User: A phenylalanine sits on a loop in the site I'm looking at, on a DUF910 family protein from Oceanobacillus. How does this nanobody meet it?

Target: MNSVYDVRMLLKRFGTFVYSRDRIGDLILMESELEELYKLGFISQQLYISGKLVLQKERNALEEAERGQSHE

Starting nanobody: EVQLVESGGGLVQPGGSLTLSCAASGSIGSNKVMAWYRQAPGKKRELVAGIHDNGNTHYADSVKGRFTISRDNAKNSVYLQMNSLRAEDTAVYYCAVADRYTVKVSHWGQGTLVTVSS

The predicted pose of the binder on its target:
């Protein structure tokens, strides 16, 4: 897992497509679905951890950008 | 070597029901998921339902509440109960074995045609 796109395509293969105008909301929903697949045993721990880190990195970047915009 | 043989496809009216079966010959191995995929004309093959060795199941959003996947480990078989069928469910249905580490399908069945039509 190297990108949010990779996680989105993985989830699409499991019949779940998360794409909306709410970028941070999408990342939260994607992490929730990814965790569900892991808990049910459909993906390995390695794949889950990799995907989670990608999503969390992007979420942190978007939240930091919004915080900086608010300080403007 | 694993071979997957599907059966149970056919013609059914909208609102009807159908049960698909998939028998596996040989050992599937550990860390595998058995699943049903489908491919409608002009569309990409998509996951319908999956089942883990522990009995946990996952369903595509389009079939939740209508389809039920199950397995019989003693018979090395997986089943798909399809209820409330719609025209949109018309497809070739494939049994598959996937690696949960890579999520890649390692074995495909030959497919069984399901047609939902008046």
């Amino acid at each position: 897992m190297n990108s949010v796109y990779d996680v989105r395509m993985l989830l699409k293969r499991f019949g779940t497509f998360v794409y909306s105008r709410d970028r941070i909301g999408d990342l939260i929903l994607m992490e929730s679905e990814l965790e569900e697949l892991y808990k049910l045993g459909f993906i390995s721990q390695q794949l889950y951890i990799s995907g989670k880190l990608v999503l969390q990195k992007e979420r942190n970047a978007l939240e930091e950008a919004e915080r900086g915009q608010s300080h403007e | 070597e694993v071979q997957l043989v599907e059966s149970g496809g056919g013609l059914v009216q909208p609102g009807g029901s159908l049960t698909l079966s998939c028998a596996a010959s040989g050992s599937i191995g550990s860390n595998k998921v058995m699943a049903w995929y489908r491919q409608a004309p002009g569309k990409k093959r998509e996951l319908v339902a999956g089942i883990h060795d522990n009995g946990n199941t996952h369903y595509a959003d389009s079939v939740k509440g209508r389809f039920t996947i199950s397995r019989d480990n003693a018979k090395n078989s997986v089943y798909l109960q399809m209820n409330s069928l719609r025209a949109e469910d018309t497809a070739v249905y494939y049994c598959a074995v996937a690696d949960r580490y890579t999520v890649k399908v390692s074995h495909w069945g030959q497919g069984t045609l399901v047609t939902v039509s008046s």

Model: All structures and binding effects here come from computational prediction, not laboratory measurement. That phenylalanine is target F42, and binder V33 and H58 rest against it. Another, the target's helical F14, meets binder L47, H58 and V103. This starting sequence is our working design.

User: Tell me plainly whether H52→R helps or harms binding.

Model: It harms predicted binding. Binder H52, in CDR2, lies against target G41 and hydrogen-bonds to its backbone. The arginine mutant has no reliably predicted pose, so its contacts can't explain the drop.

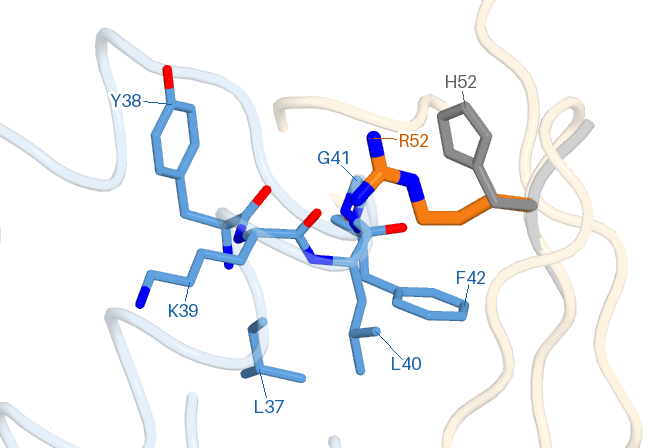
H52→R overlaid on the working design's pose near target L40, G41 and F42, with the old side chain gray, the new one orange and target residues blue. In every panel, a dashed line is a polar contact in that particular model; the text follows the consensus of the predictions, so the two can differ.

User: Should K104→E be avoided?

Model: Yes, predicted binding drops. Binder K104, in CDR3, has no consistent contact with the target, yet reversing its charge leaves the nanobody's placement uncertain. The contacts don't show why.

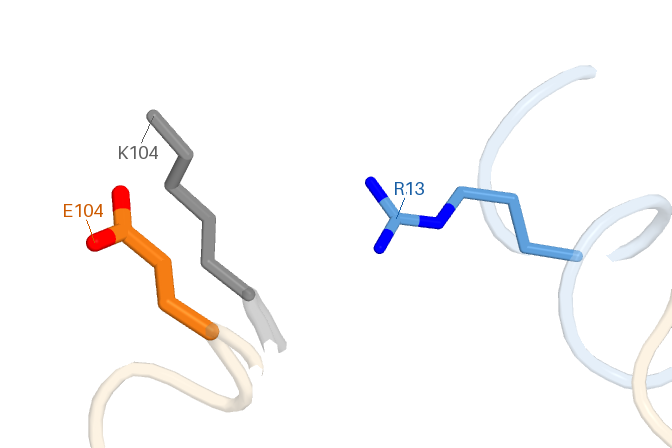
K104→E overlaid on the working design's pose, with target R13.

User: Does H52→R together with R100→K leave affinity intact?

Model: No, modelled affinity drops. Binder R100, in CDR3, lies along target G41, F42 and I43 and pairs backbones with S44. Like H52, it hydrogen-bonds to the G41 backbone. The mutant yields no dependable pose, and the lysine's share of the loss is unclear.

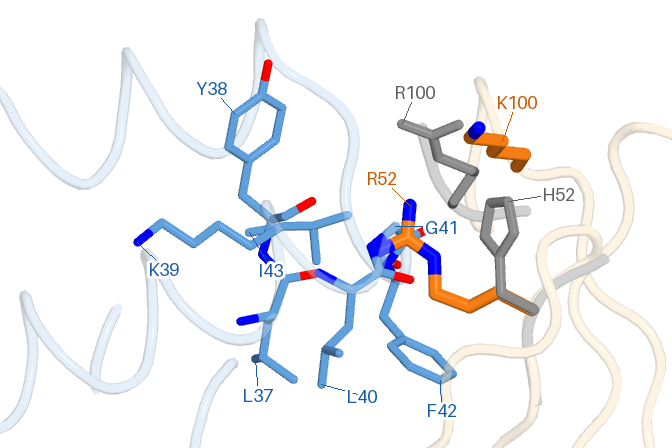
H52→R and R100→K overlaid on the working design's pose beside target G41, F42 and I43.

User: I'm thinking about I51→Y. Worth it?

Model: Probably not; binding is predicted to fall. Binder I51 only grazes target F42, and the tyrosine mutant can't be placed with confidence. The larger ring might disturb the shape of CDR2.

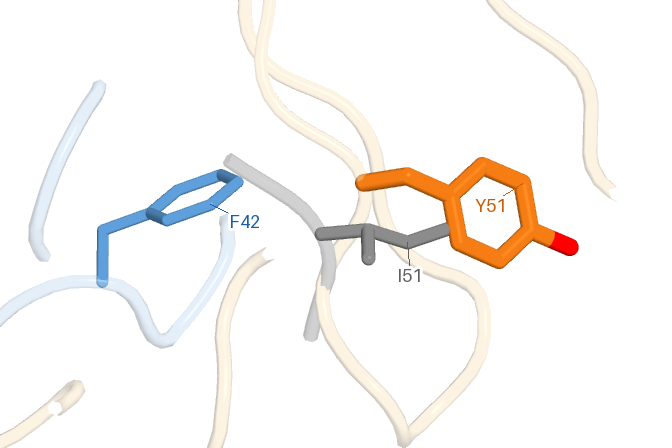
I51→Y with target F42.

User: Any binding penalty from H58→Q?

Model: Yes, a predicted penalty. Binder H58, in CDR2, nestles among target F14, L37 and F42 and hydrogen-bonds to the F14 backbone. Glutamine can form hydrogen bonds but lacks a flat ring, which may matter here, though its pose is too uncertain to tell. The starting sequence remains the working design.

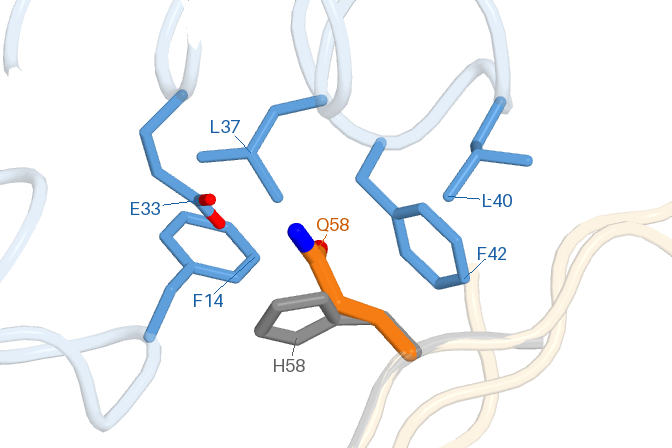
H58→Q overlaid on the working design's pose among target F14, L37 and F42.

User: Does A98→L with Y101→D help or harm?

Model: It helps predicted binding greatly, and this mutant becomes the working design. In CDR3, A98 has no steady partner, whereas leucine reaches target F14. Binder Y101 rests on target S44, while aspartate only brushes S44 and L47 of the target. Elsewhere, binder D61 gains a backbone hydrogen bond with target G15, and binder H52 loses its bond to G41. Covering the oily F14 ring is a plausible benefit, but this mutant doesn't separate the two replacements.

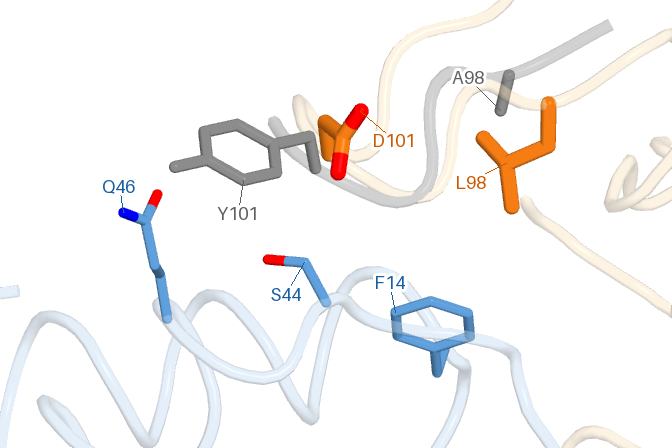
A98→L and Y101→D with target F14, S44 and Q46.

User: Should I avoid R100→V?

Model: No, it boosts predicted binding, and the working design takes it on. Binder R100 at this stage hydrogen-bonds to the backbones of target G41, I43 and S44. Valine gives up those bonds and settles against F42. A compact hydrophobic group may suit that ring better than a long, flexible, charged one.

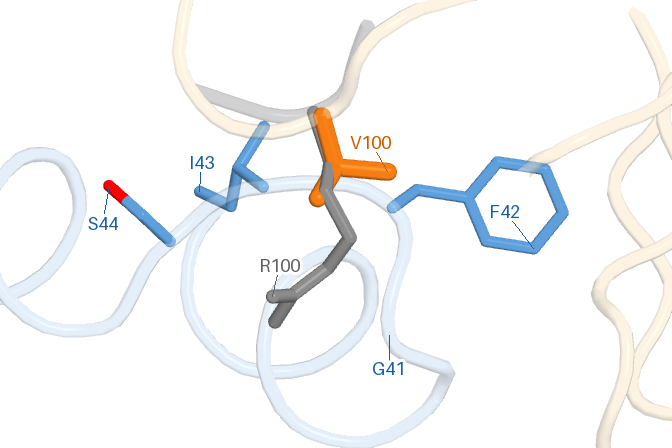
R100→V beside target G41, F42, I43 and S44.

User: Is affinity intact after G50→K?

Model: No, computed affinity drops sharply. Binder G50, in CDR2, sits just within reach of target F42, and with lysine no convincing pose emerges. Glycine has no side chain, so there may be no room for a long one.

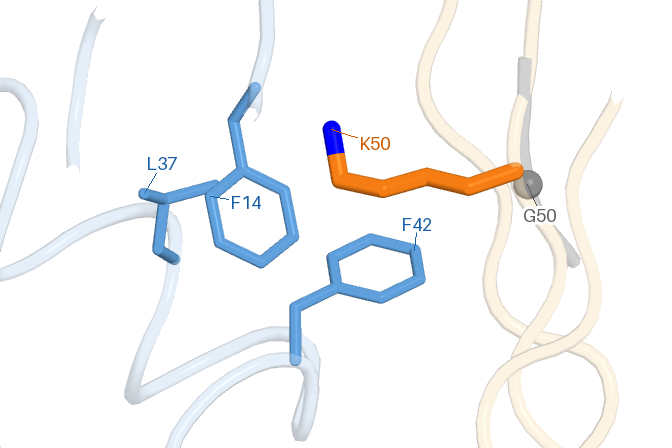
G50→K with target F14, L37 and F42.

User: Would H52→I be worth making?

Model: Probably not; binding is predicted to fall a long way. In the working design, H52 again hydrogen-bonds to the backbone of target G41. Isoleucine touches G41 and F42, but its side chain can't make that bond. Binder L98 also loses target F14, and binder A60 and D61 lose G15. Binder V100 and D101 pick up target S44, while binder K44 nears the like-charged target K12. This suggests the nanobody shifts without its polar anchor.

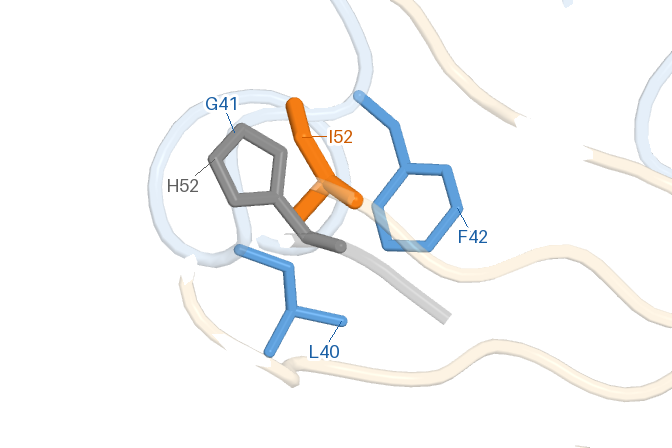
H52→I beside target L40, G41 and F42.

User: Is there a penalty for G50→R?

Model: Yes, a heavy one is predicted. Where binder G50 lightly touches target F42, arginine leaves no trustworthy pose. As with lysine, bulk, buried positive charge or both could be responsible.

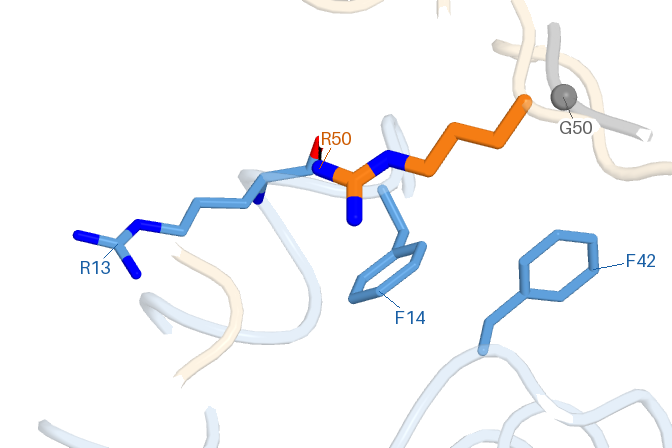
G50→R with target R13, F14 and F42.

User: Tell me whether N54→I plus V103→A helps or harms.

Model: It harms predicted binding badly. Binder N54 skims target L40, and isoleucine there holds no steady contact. Binder V103 lies against target L10, R13 and F14, with a backbone hydrogen bond to R13; alanine keeps only L10 and F14. Binder K104 now presses against R13, positive beside positive, and binder A60 leaves target G15. Either replacement could contribute.

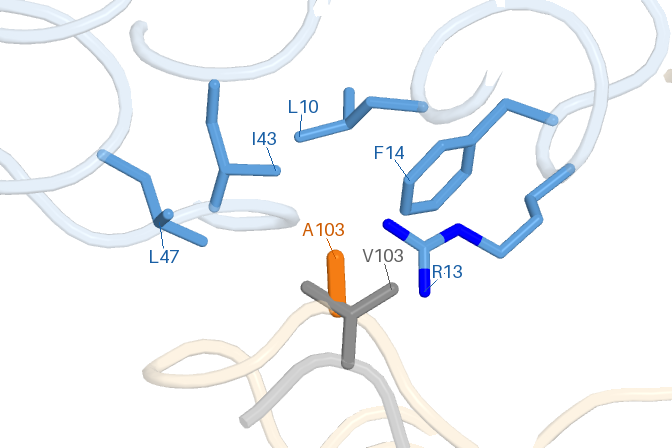
V103→A with target L10, R13 and F14.

User: Should V33→E with V100→Y be avoided?

Model: Yes, expected binding drops steeply. Both binder valines touch target F42, and the mutant has no reliable placement. A charge beside that ring or an oversized neighbour could each be costly. The working design keeps both valines.

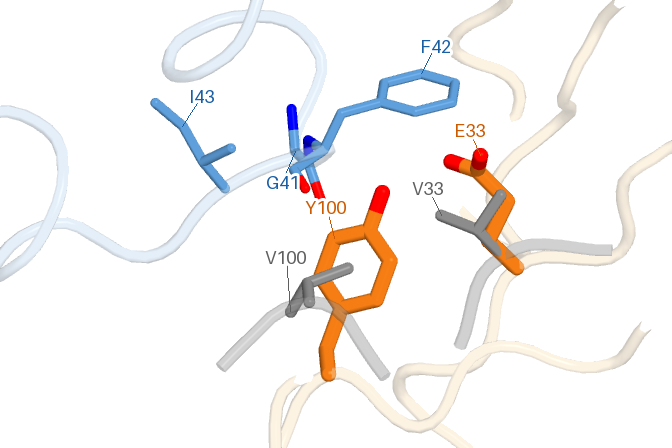
V33→E and V100→Y overlaid on the working design's pose near target G41, F42 and I43.

User: Does H52→R leave affinity intact in the current working design?

Model: No, predicted affinity actually increases, so R52 joins the working design. Arginine keeps histidine's contact and hydrogen bond with target G41 and also reaches F42. Isoleucine reaches F42 too, so the advantage probably lies in doing both. The same replacement fares worse in the starting sequence, which suggests it depends on the altered CDR3. Perhaps removing R100 spares it a second positive charge beside G41.

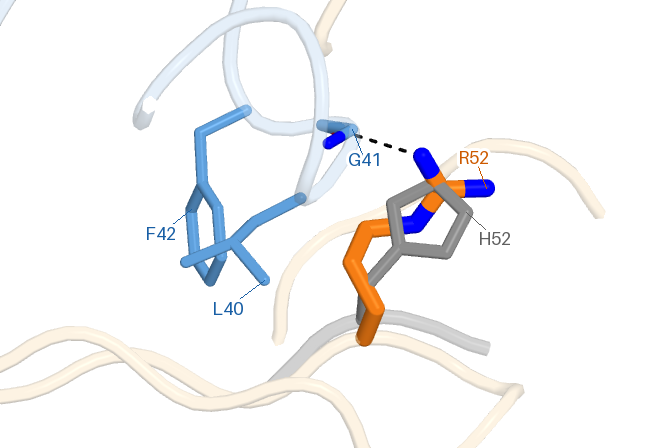
H52→R beside target L40, G41 and F42.

User: I'm considering V103→A alone. Worth it?

Model: Probably not; a large fall in binding is predicted. Alanine still touches target L10 and F14 and keeps the backbone hydrogen bond to R13, but no longer packs against R13. Binder A60 loses target G15 and binder D61 loses F17, although binder V100 gains S44. Valine's branches seem to fill space against this helix that alanine can't.

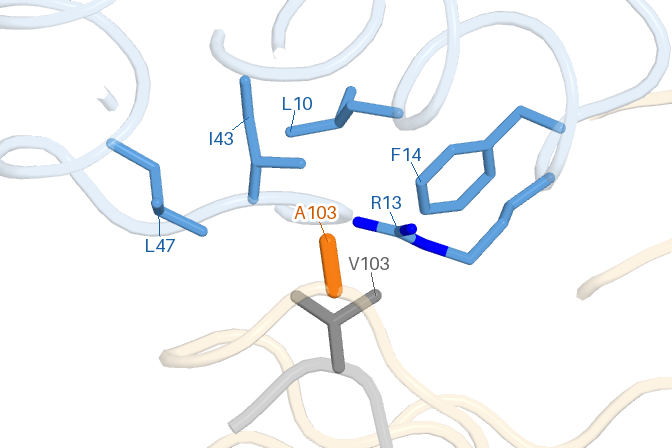
V103→A among target L10, R13 and F14.

User: Any penalty from V33→L?

Model: Yes, a large predicted one. Both side chains meet target F42 from CDR1, so the contacts don't explain it. Leucine's extra reach may fit poorly in a tight spot.

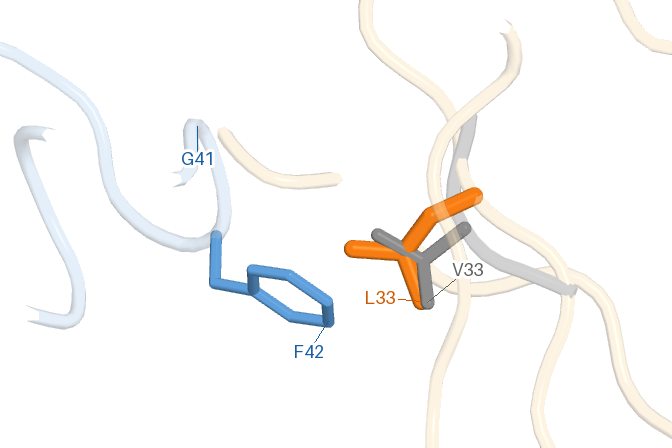
V33→L beside target G41 and F42.

User: Plainly, does H58→I help or harm?

Model: It harms modelled binding severely. Isoleucine retains target F14 and F42 but loses L37 and the hydrogen bond to the F14 backbone. Binder A60 and D61 come away from target G15 and F17, while binder V100 gains a backbone bond with S44. Since glutamine also fares worse, histidine's combination of ring and hydrogen bonding appears to matter.

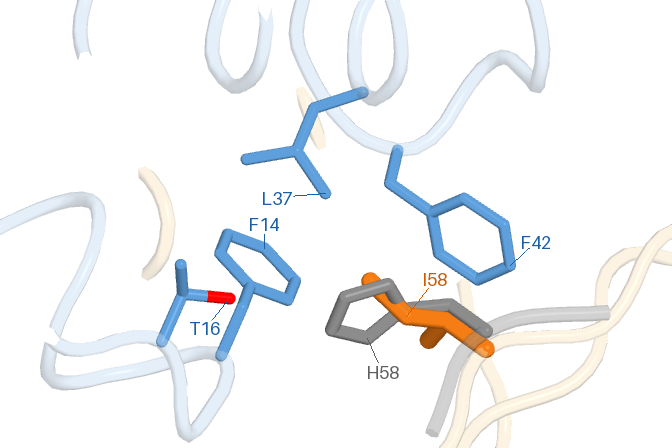
H58→I among target F14, T16, L37 and F42.

User: Is L98→V one to avoid?

Model: Yes, predicted binding drops markedly. Binder L98 reaches target F14, whereas the shorter valine makes no lasting contact, and binder A60 loses target G15. With D101 unchanged, this shows that leucine matters in its own right, probably through its length.

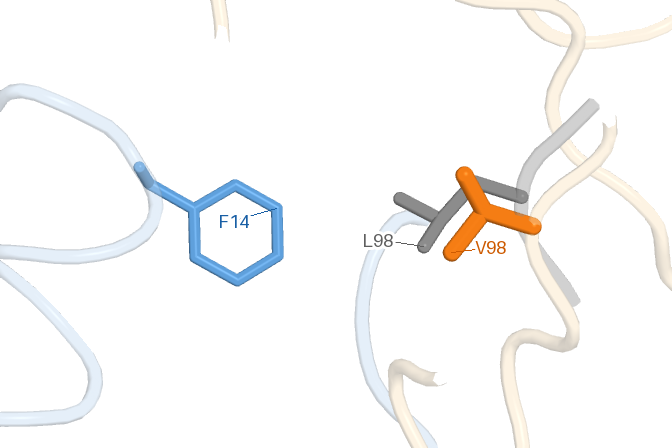
L98→V with target F14.

User: Which design comes out best overall?

Model: The working design carrying H52→R, A98→L, R100→V and Y101→D. It is predicted to bind far better than the start, with a confidently modelled interface.

Its sequence: EVQLVESGGGLVQPGGSLTLSCAASGSIGSNKVMAWYRQAPGKKRELVAGIRDNGNTHYADSVKGRFTISRDNAKNSVYLQMNSLRAEDTAVYYCAVLDVDTVKVSHWGQGTLVTVSS

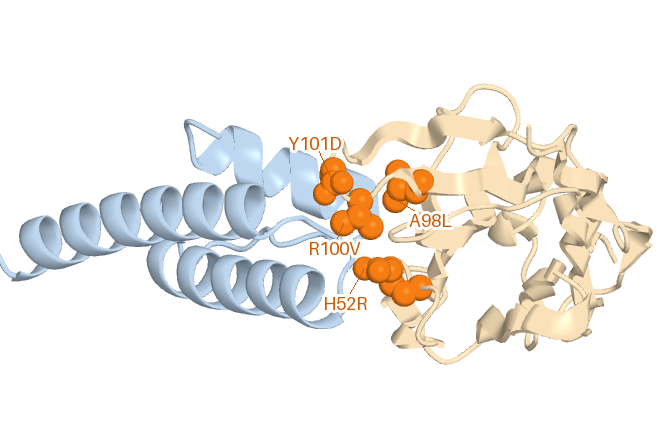
The whole final complex, with the target pale blue, the binder pale orange and side chains that differ from the start as orange spheres.

User: So what does this target want from a binder?

Model: The predictions favor closely fitted hydrophobic cover for target F14 and F42. Binder L47, L98 and V103 surround F14, binder V33 and V100 meet F42, and H58 bridges the two. Size matters in both directions: leucine over valine at 98, valine over alanine at 103, and valine over leucine at 33.

They also favor hydrogen bonds to the target's backbone: binder H58 to F14, N56 to L40, framework D61 to G15 and F17, and position 52 to G41. Arginine is preferred at 52 only with the altered CDR3, and the separate value of D101 is unknown.

They argue against long, positive side chains at binder position 50, isoleucine at 52 or 58, glutamine at 58 and, at least in the starting sequence, tyrosine at 51 or glutamate at 104.